Sequential single swaps in a 70-residue minibinder against a RelE/ParE family toxin

The target was a RelE/ParE family toxin of a type II toxin-antitoxin system, from Capnocytophaga leadbetteri; the sequence shown may be one domain of a longer protein. Toxins of this family are normally held in check by a partner antitoxin protein.

Target sequence: MEETIRELKVSWSSEAEIQYYDILLFWIERTKSEKYSEQIESEVTKIIQTLKDFPRIGAIYQRKGVRRVIVLFHFSVFYRILEEKNEIEIVAFWDNRNDPRKLNL

The site was formed mostly by target helices, with a strand and a loop at its edges. Its greasy part included Ile18, Leu24, Leu25 and Ile28, and an aromatic patch was made by Trp12, Tyr20 and Tyr21. Around these lay many acidic residues: Glu17, Asp22, Glu29, Glu34, Glu38 and Glu41. Lys32 was a basic exception. Such a surface should suit a binder that offers hydrophobic side chains to the middle and basic or hydrogen-bonding ones to the acidic surround.

Starting design: GEEELEKLREEKAKYFEKVWEEKTKEEGVEVPEYIKKRVLEIILKLDITPEQLESLVSNLIRLVKRMKEQ

Computed backbone of the complex, before any changes:
Amino acid sequence: MEETIRELKVSWSSEAEIQYYDILLFWIERTKSEKYSEQIESEVTKIIQTLKDFPRIGAIYQRKGVRRVIVLFHFSVFYRILEEKNEIEIVAFWDNRNDPRKLNL
Amino acid sequence: GEEELEKLREEKAKYFEKVWEEKTKEEGVEVPEYIKKRVLEIILKLDITPEQLESLVSNLIRLVKRMKEQ
Repeated sequence: MEETIRELKVSWSSEAEIQYYDILLFWIERTKSEKYSEQIESEVTKIIQTLKDFPRIGAIYQRKGVRRVIVLFHFSVFYRILEEKNEIEIVAFWDNRNDPRKLNL
Repeated sequence: GEEELEKLREEKAKYFEKVWEEKTKEEGVEVPEYIKKRVLEIILKLDITPEQLESLVSNLIRLVKRMKEQ
């Protein structure tokens, strides 16, 4: 009988983690409230749980093995599946309203 | 005047440091220093009460904790 561990673990690259905090802080400053950033975090938490169960639900983005899901209409979560590690790595978190030339994948 | 405003800014920064230490200890989470500095910069720009400062910091620390536990 196989082991009971079935869930992929999730990690964030250093770049993605910085991008995520920067976006949360940007919206706190802009709206003068934590409310929208709490909403962003809530939706990111939900999509991460979905990705653990259905890791291939995100559309393939280019040919780099990177996939993308969108949360709250405006935020892209870029990730890749590291099958040998049983892991999903979040490689970027992006507000799609920003200048796309600044996105480094 | 200006001297009074600078004292108010210093008092807000001191209170932020106290709240930050208390909340990070309470949640058992380490937050990168650059994030703390940026949060302070934001708080110093905002016209908020001490209670609003505590709420903002508390909510942000919990967001960081949830991210790290994913």

The starting minibinder met this site with its second and third helices. From helix 2, Ile35 lay on target Tyr21, Ile42 on target Leu25 and Glu29, and Arg38 and Lys45 formed salt bridges with target Asp22 and Glu29. From helix 3, Leu56, Leu60 and Leu63 reached target Ile28, Leu25 and Glu41 in turn, Asn59 hydrogen-bonded to target Glu34 and Glu38, Arg66 paired with target Glu41, and Met67 covered the aromatic patch. All structures and binding effects described here were computed, and none has been tested at the bench.

Each mutant carried one swap made on the running best, which at first was the starting design.

1. The first mutant carried Ile48 to Phe, in the binder loop between helices 2 and 3. Ile48 had made no steady contact with the target. The swap gave a large predicted gain, and Phe48 was carried forward. Phe48 itself still showed no lasting contact in the model. Elsewhere, binder Arg38 exchanged its salt bridge with target Asp22 for one with target Glu29, and binder Leu46 came to rest against Glu29 as well. These small shifts do not account for the size of the gain; the added hydrophobic bulk may have helped, but the contacts do not show how.

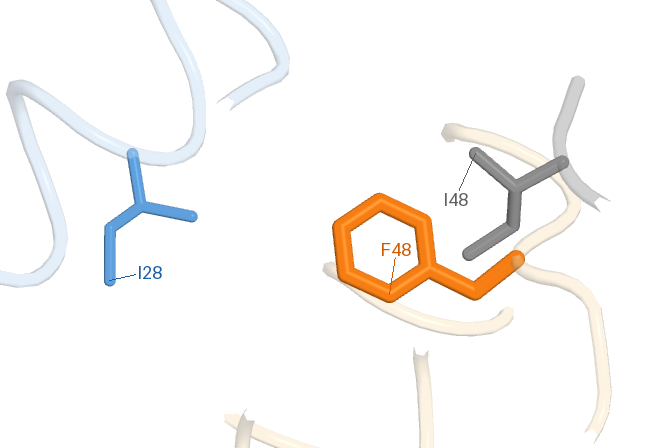
Close-up of binder Ile48 to Phe, with the old side chain in gray, the new one in orange and target Ile28 in blue. Throughout, dashed lines are the polar contacts of just the one model drawn; a bond that most other predictions lack is treated as absent in the text.

2. Next came Leu56 to Tyr, in binder helix 3. Leu56 had sat against target Ile28, one hydrophobic side chain on another. Computed binding went down sharply, and the running best kept Leu56. The model did not settle on a reliable placement for the mutant, so there were no new contacts to read. Tyr is larger than Leu and carries a polar hydroxyl, and either feature may have been unwelcome beside Ile28.

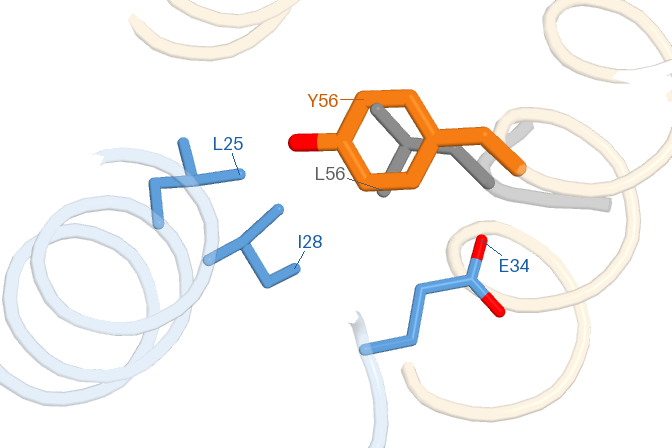
Close-up of binder Leu56 to Tyr, with target Leu25, Ile28 and Glu34.

3. In the third mutant the swap was Gln70 to Glu, at the last residue of the binder. Gln70 had hydrogen-bonded to target Trp12 and lain against target Ile48. Predicted binding was plainly weaker, and Gln70 stayed. Glu70 made only slight contact with target Val10 and Ile48, and the hydrogen bond to Trp12 was gone. The likely reason is that a neutral amide had been exchanged for a negative charge that found no partner here.

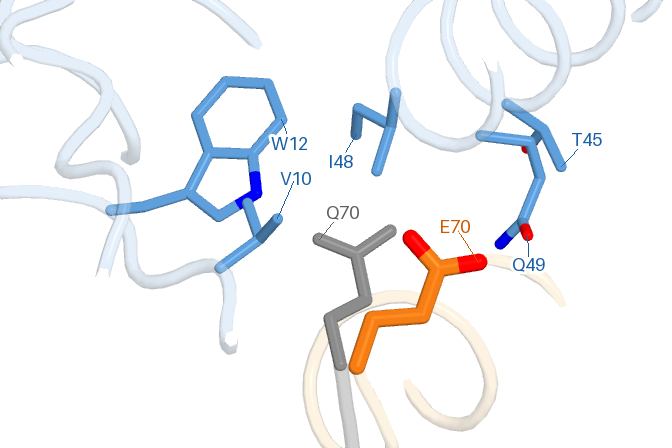
Close-up of binder Gln70 to Glu, with target Val10, Trp12, Thr45, Ile48 and Gln49.

4. Leu63 to His followed, in binder helix 3. Leu63 had rested on target Leu24 and on target Glu41. The mutant showed a plain predicted loss and was not carried forward. His63 in fact touched more of the target than Leu63 had: it reached Tyr20 and Tyr21 as well as Leu24 and Glu41, and it hydrogen-bonded to Glu41. Meanwhile binder Leu46 lost its contact with target Glu29, and binder Asn59 its hydrogen bond to target Glu38. Those losses, or the cost of placing a polar ring beside Leu24, may have outweighed the additions.

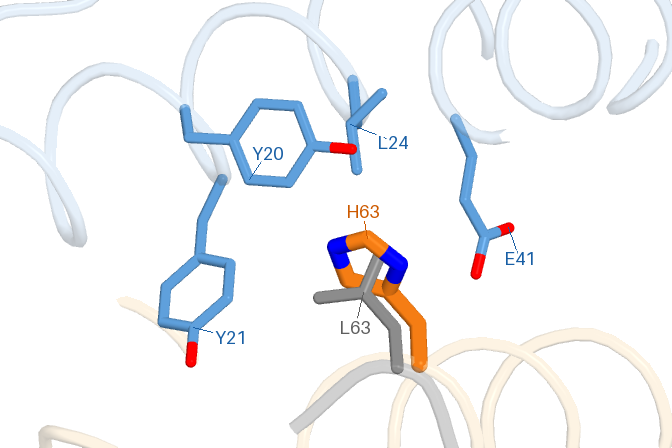
Close-up of binder Leu63 to His, with target Tyr20, Tyr21, Leu24 and Glu41.

5. The same position was then changed from Leu63 to Ile, the starting point again being a side chain in contact with target Leu24 and Glu41. This swap was predicted to stabilize the complex, a plain gain, and Ile63 joined the running best. It kept both contacts of Leu63, while binder Leu60 now also lay on target Leu25. Leu and Ile are equally greasy and equal in size, differing only in where they branch, so a slightly better fit is the most that can be inferred.

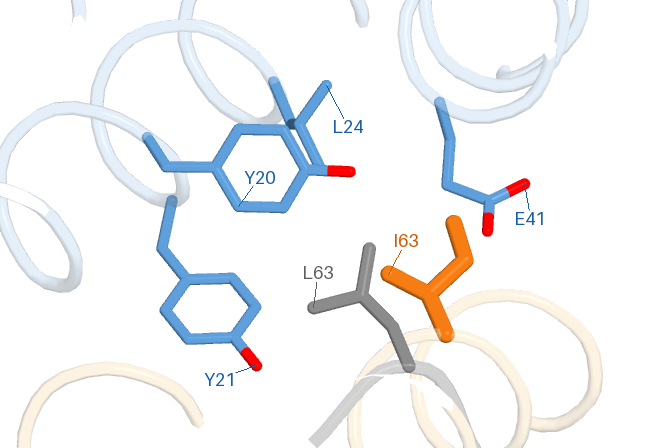
Close-up of binder Leu63 to Ile, with target Tyr20, Tyr21, Leu24 and Glu41.

6. Leu46 to Asn was the swap in the sixth mutant, near the end of binder helix 2. Leu46 had lain against target Glu29 and Lys32, and its backbone had hydrogen-bonded to Lys32. Computed binding was essentially unchanged, and the running best retained Leu46. Asn46 hydrogen-bonded to Glu29, still touched Lys32 and kept the backbone hydrogen bond. A polar contact had apparently made up for a lost hydrophobic one, as is plausible between two charged target residues.

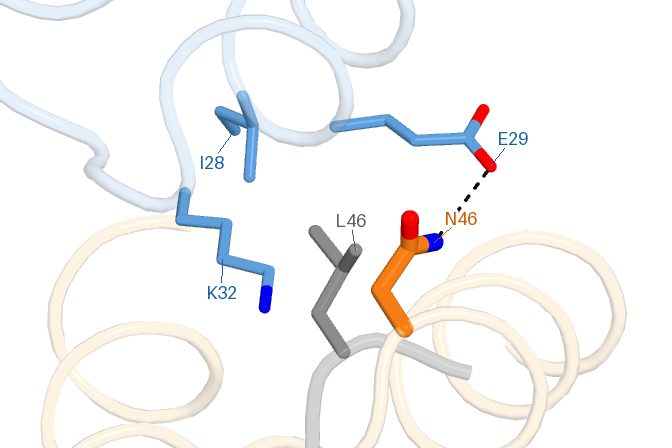
Close-up of binder Leu46 to Asn, with target Ile28, Glu29 and Lys32.

7. Loop position 48 was revisited with Phe48 to Tyr, which adds a hydroxyl to the aromatic ring. In the running best, Phe48 now lay on target Lys32. The swap left predicted binding about level, and Phe48 was kept. Tyr48 hydrogen-bonded to target Glu34 instead of resting on Lys32. Binder Lys45 packed on target Glu29 and binder Lys68 formed a salt bridge with target Glu17, but binder Leu46 left Glu29, Ser55 lost a hydrogen bond to Glu34, and Leu56 came away from Ile28. Gains and losses seem to have roughly cancelled.

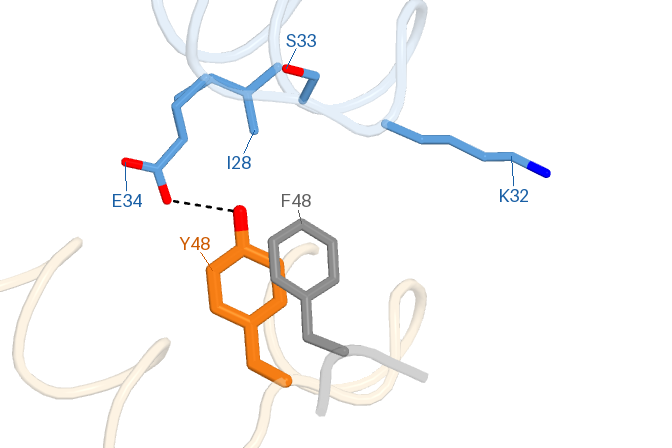
Close-up of binder Phe48 to Tyr, with target Ile28, Lys32, Ser33 and Glu34.

8. Gln70 to Glu was made again, this time in a binder that also carried Ile63. Gln70 still held its hydrogen bond to target Trp12. Once more the swap brought a plain predicted loss, and Gln70 remained. Glu70 came only faintly near target Lys9, Val10 and Lys52, without forming a salt bridge to either lysine. Binder Tyr34 gained packing and a hydrogen bond at target Asp22, and Leu60 reached Tyr21, while Leu46, Leu56 and Asn59 each lost a packing contact, with target Glu29, Ile28 and Glu34 respectively. As before, the lost hydrogen bond to Trp12 is the simplest explanation.

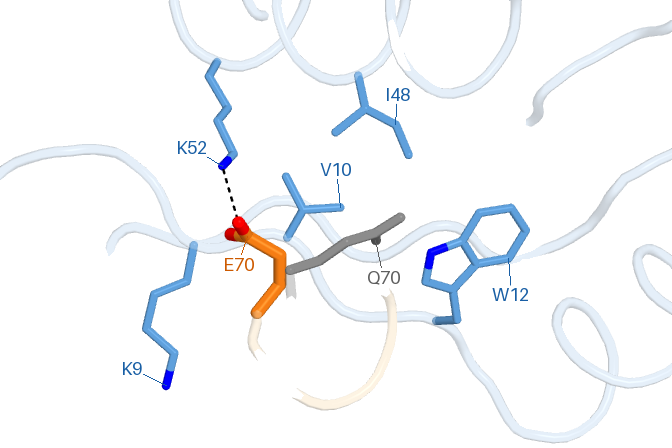
Close-up of binder Gln70 to Glu, with target Lys9, Val10, Trp12, Ile48 and Lys52.

9. The ninth mutant had Leu60 to Asn, in binder helix 3. Leu60 had packed against target Leu25. The swap was predicted to destabilize the complex severely, and Leu60 was kept. Asn60 had little left of the contact with Leu25. Binder Ile63 picked up target Tyr21, but binder Asn59 no longer packed on target Glu34. A polar amide offers poor company to a leucine, which probably explains much of the loss.

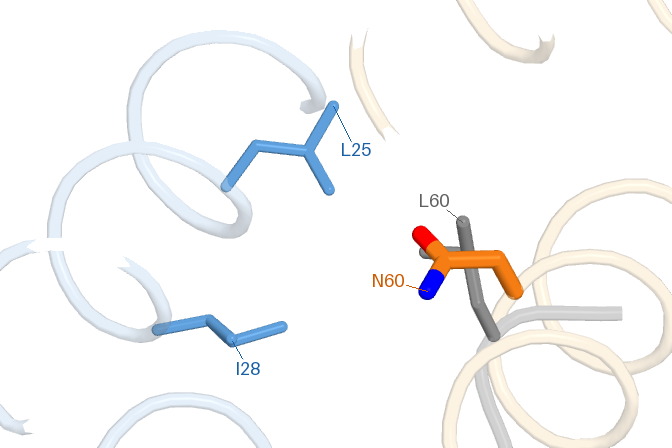
Close-up of binder Leu60 to Asn, with target Leu25 and Ile28.

10. Met67 to Phe came next, toward the end of binder helix 3. Met67 had covered target Trp12, Glu17, Tyr20 and Tyr21. Computed binding went up by a large margin, and Phe67 entered the running best. It touched the same four target residues. Binder Ile42 now also met target Ile28, and Ile63 met target Glu38, though Leu60 lost its packing on Leu25. A flat aromatic ring probably suits a patch made of Trp12 and two tyrosines better than a flexible thioether chain does.

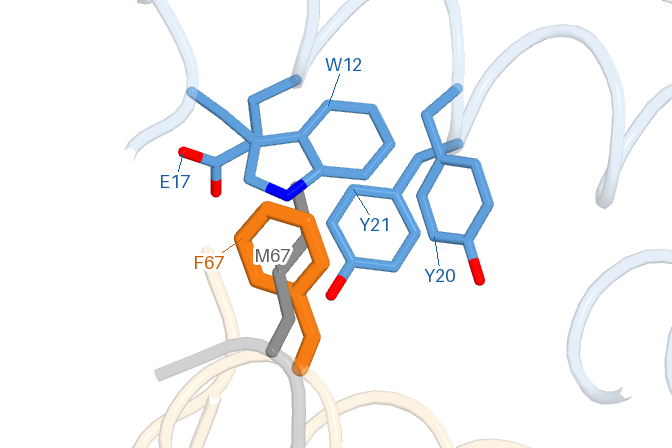
Close-up of binder Met67 to Phe, with target Trp12, Glu17, Tyr20 and Tyr21.

11. Asn59 to Ala removed a polar side chain from binder helix 3. Asn59 had both hydrogen-bonded to and packed on target Glu34 and Glu38. Predicted binding hardly moved, and Asn59 stayed in place. Ala59 still packed on both glutamates but had no side chain with which to hydrogen-bond, and binder Ile63 lost its contact with Glu38. The hydrogen bonds therefore seem to have added little overall, perhaps because polar groups at such a site can bond to water instead.

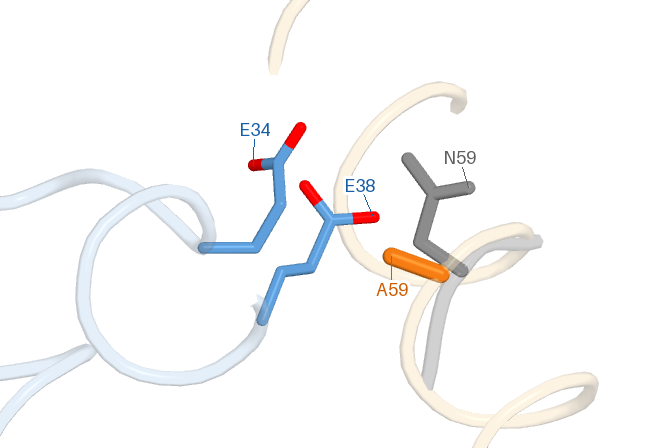
Close-up of binder Asn59 to Ala, with target Glu34 and Glu38.

12. Gln70 to Glu was tried in the binder that now carried Phe67. Gln70 was again hydrogen-bonded to target Trp12. The mutant suffered a large predicted loss, and the running best was left as it was. Glu70 lay against target Ile48 and had no hydrogen bond to Trp12; binder Ile35 gained contact with target Leu25. A charged group set against a hydrophobic isoleucine, in place of a satisfied amide, is a reasonable explanation.

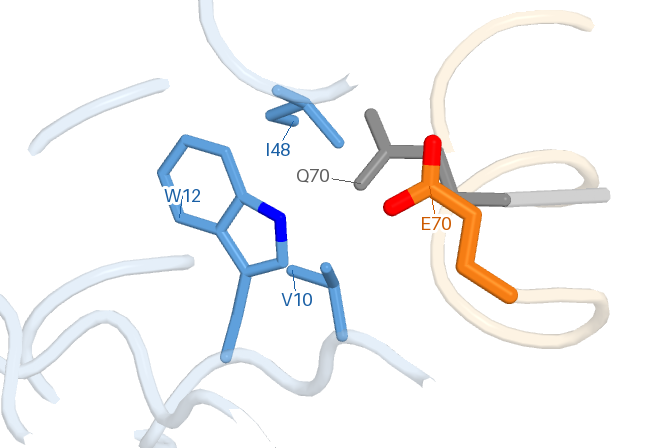
Close-up of binder Gln70 to Glu, with target Val10, Trp12 and Ile48.

13. Ile42 to Val shortened a side chain in binder helix 2 by one carbon. Ile42 had touched target Leu25, Ile28 and Glu29. Predicted binding was far weaker, and Ile42 was retained. Val42 reached only Glu29. The backbone hydrogen bond from binder Leu46 to target Lys32 also disappeared, as did the contact between binder Ile63 and target Glu38. The shorter side chain probably left Leu25 and Ile28 poorly covered.

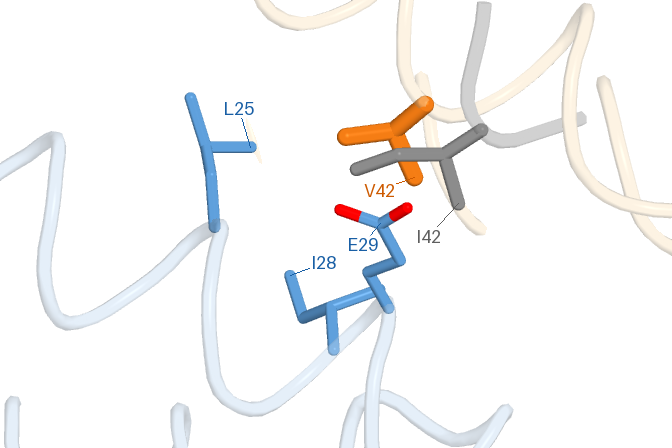
Close-up of binder Ile42 to Val, with target Leu25, Ile28 and Glu29.

14. With Ile63 to Met, position 63 was tested again. Ile63 now lay on target Glu38 and Glu41. The swap made next to no difference to computed binding, and Ile63 was kept. Met63 packed on the same two glutamates. Both side chains are hydrophobic and of similar reach, which fits the even result.

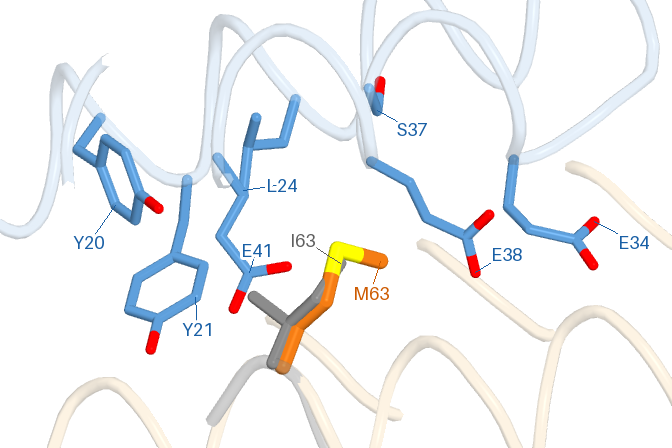
Close-up of binder Ile63 to Met, with target Tyr20, Tyr21, Leu24, Glu34, Ser37, Glu38 and Glu41.

15. Arg38 to Lys exchanged one positive side chain for another in binder helix 2. Arg38 had packed on target Leu25 and formed a salt bridge with target Glu29. Predicted binding held steady, and Arg38 remained. Lys38 kept the packing on Leu25 but showed no salt bridge. That ion pair may thus have contributed little, as can happen when water competes for the charges.

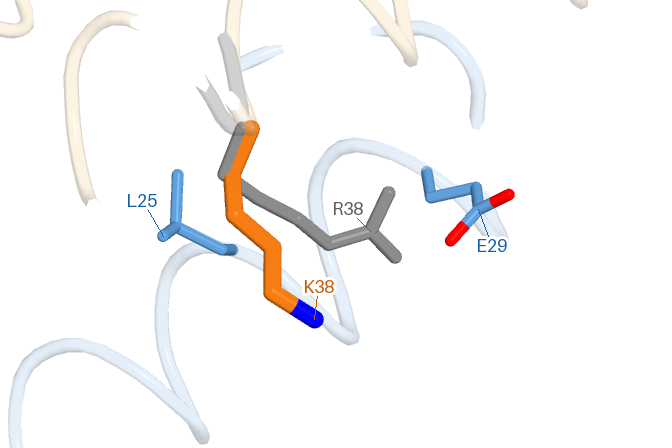
Close-up of binder Arg38 to Lys, with target Leu25 and Glu29.

16. Leu46 to Tyr placed an aromatic ring at the end of binder helix 2, where Leu46 had packed on target Glu29 and Lys32 and hydrogen-bonded to Lys32 through its backbone. The outcome was a near tie in computed binding, so Leu46 was kept. Tyr46 packed on both residues and hydrogen-bonded to Glu29, but the backbone hydrogen bond was lost. Binder Ile35 gained target Leu25 while Ile42 lost it. The exchanges seem to have balanced.

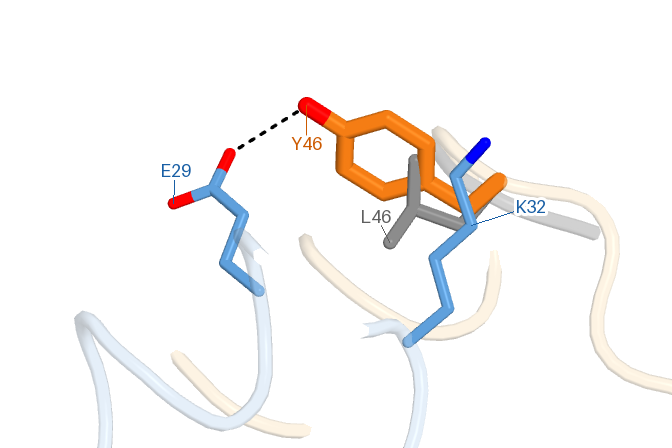
Close-up of binder Leu46 to Tyr, with target Glu29 and Lys32.

The best design overall was therefore the running best after the tenth mutant. It differed from the starting design by Ile48 to Phe, Leu63 to Ile and Met67 to Phe, and its predicted binding was far stronger.

Final design: GEEELEKLREEKAKYFEKVWEEKTKEEGVEVPEYIKKRVLEIILKLDFTPEQLESLVSNLIRIVKRFKEQ

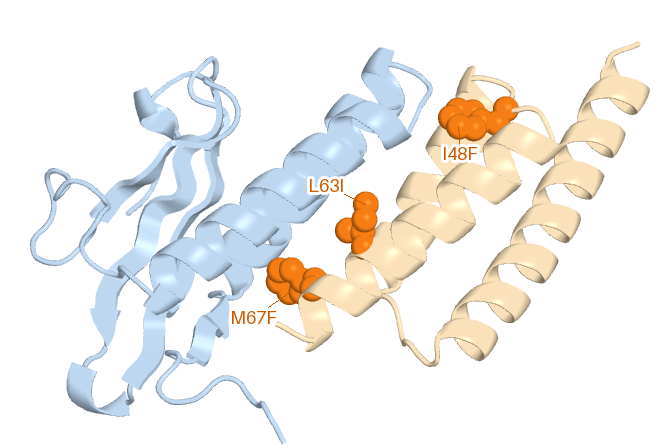
The whole final complex, with the target in pale blue, the binder in pale orange and the side chains that differ from the starting design as orange spheres.

The predictions favored a binder that kept the middle of this site hydrophobic and closely filled. Position 42 needed the full length of Ile to cover target Leu25 and Ile28, since Val fell far short. Position 60 called for Leu rather than Asn, and position 56 for Leu rather than Tyr, though the latter loss had no reliable model to explain it. At position 63, Ile did better than Leu, Met matched Ile, and His was worse than Leu, so a greasy side chain is advised there. Position 67, facing target Trp12, Tyr20 and Tyr21, was best served by Phe. Loop position 48 favored an aromatic side chain, Phe or Tyr, over Ile, for reasons the contacts left unclear.

At the rim, the predictions were more forgiving. Position 46 accepted Leu, Asn or Tyr, position 59 accepted Asn or Ala, and position 38 accepted Arg or Lys, even where a hydrogen bond or salt bridge was lost. The chain end was the exception: Gln70 was favored over Glu in three successive backgrounds, so a negative charge there is best avoided. The salt bridges of binder Lys45 with target Glu29 and of binder Arg66 with target Glu41 suit an acidic surface, but neither position was varied, so their worth remains an open question.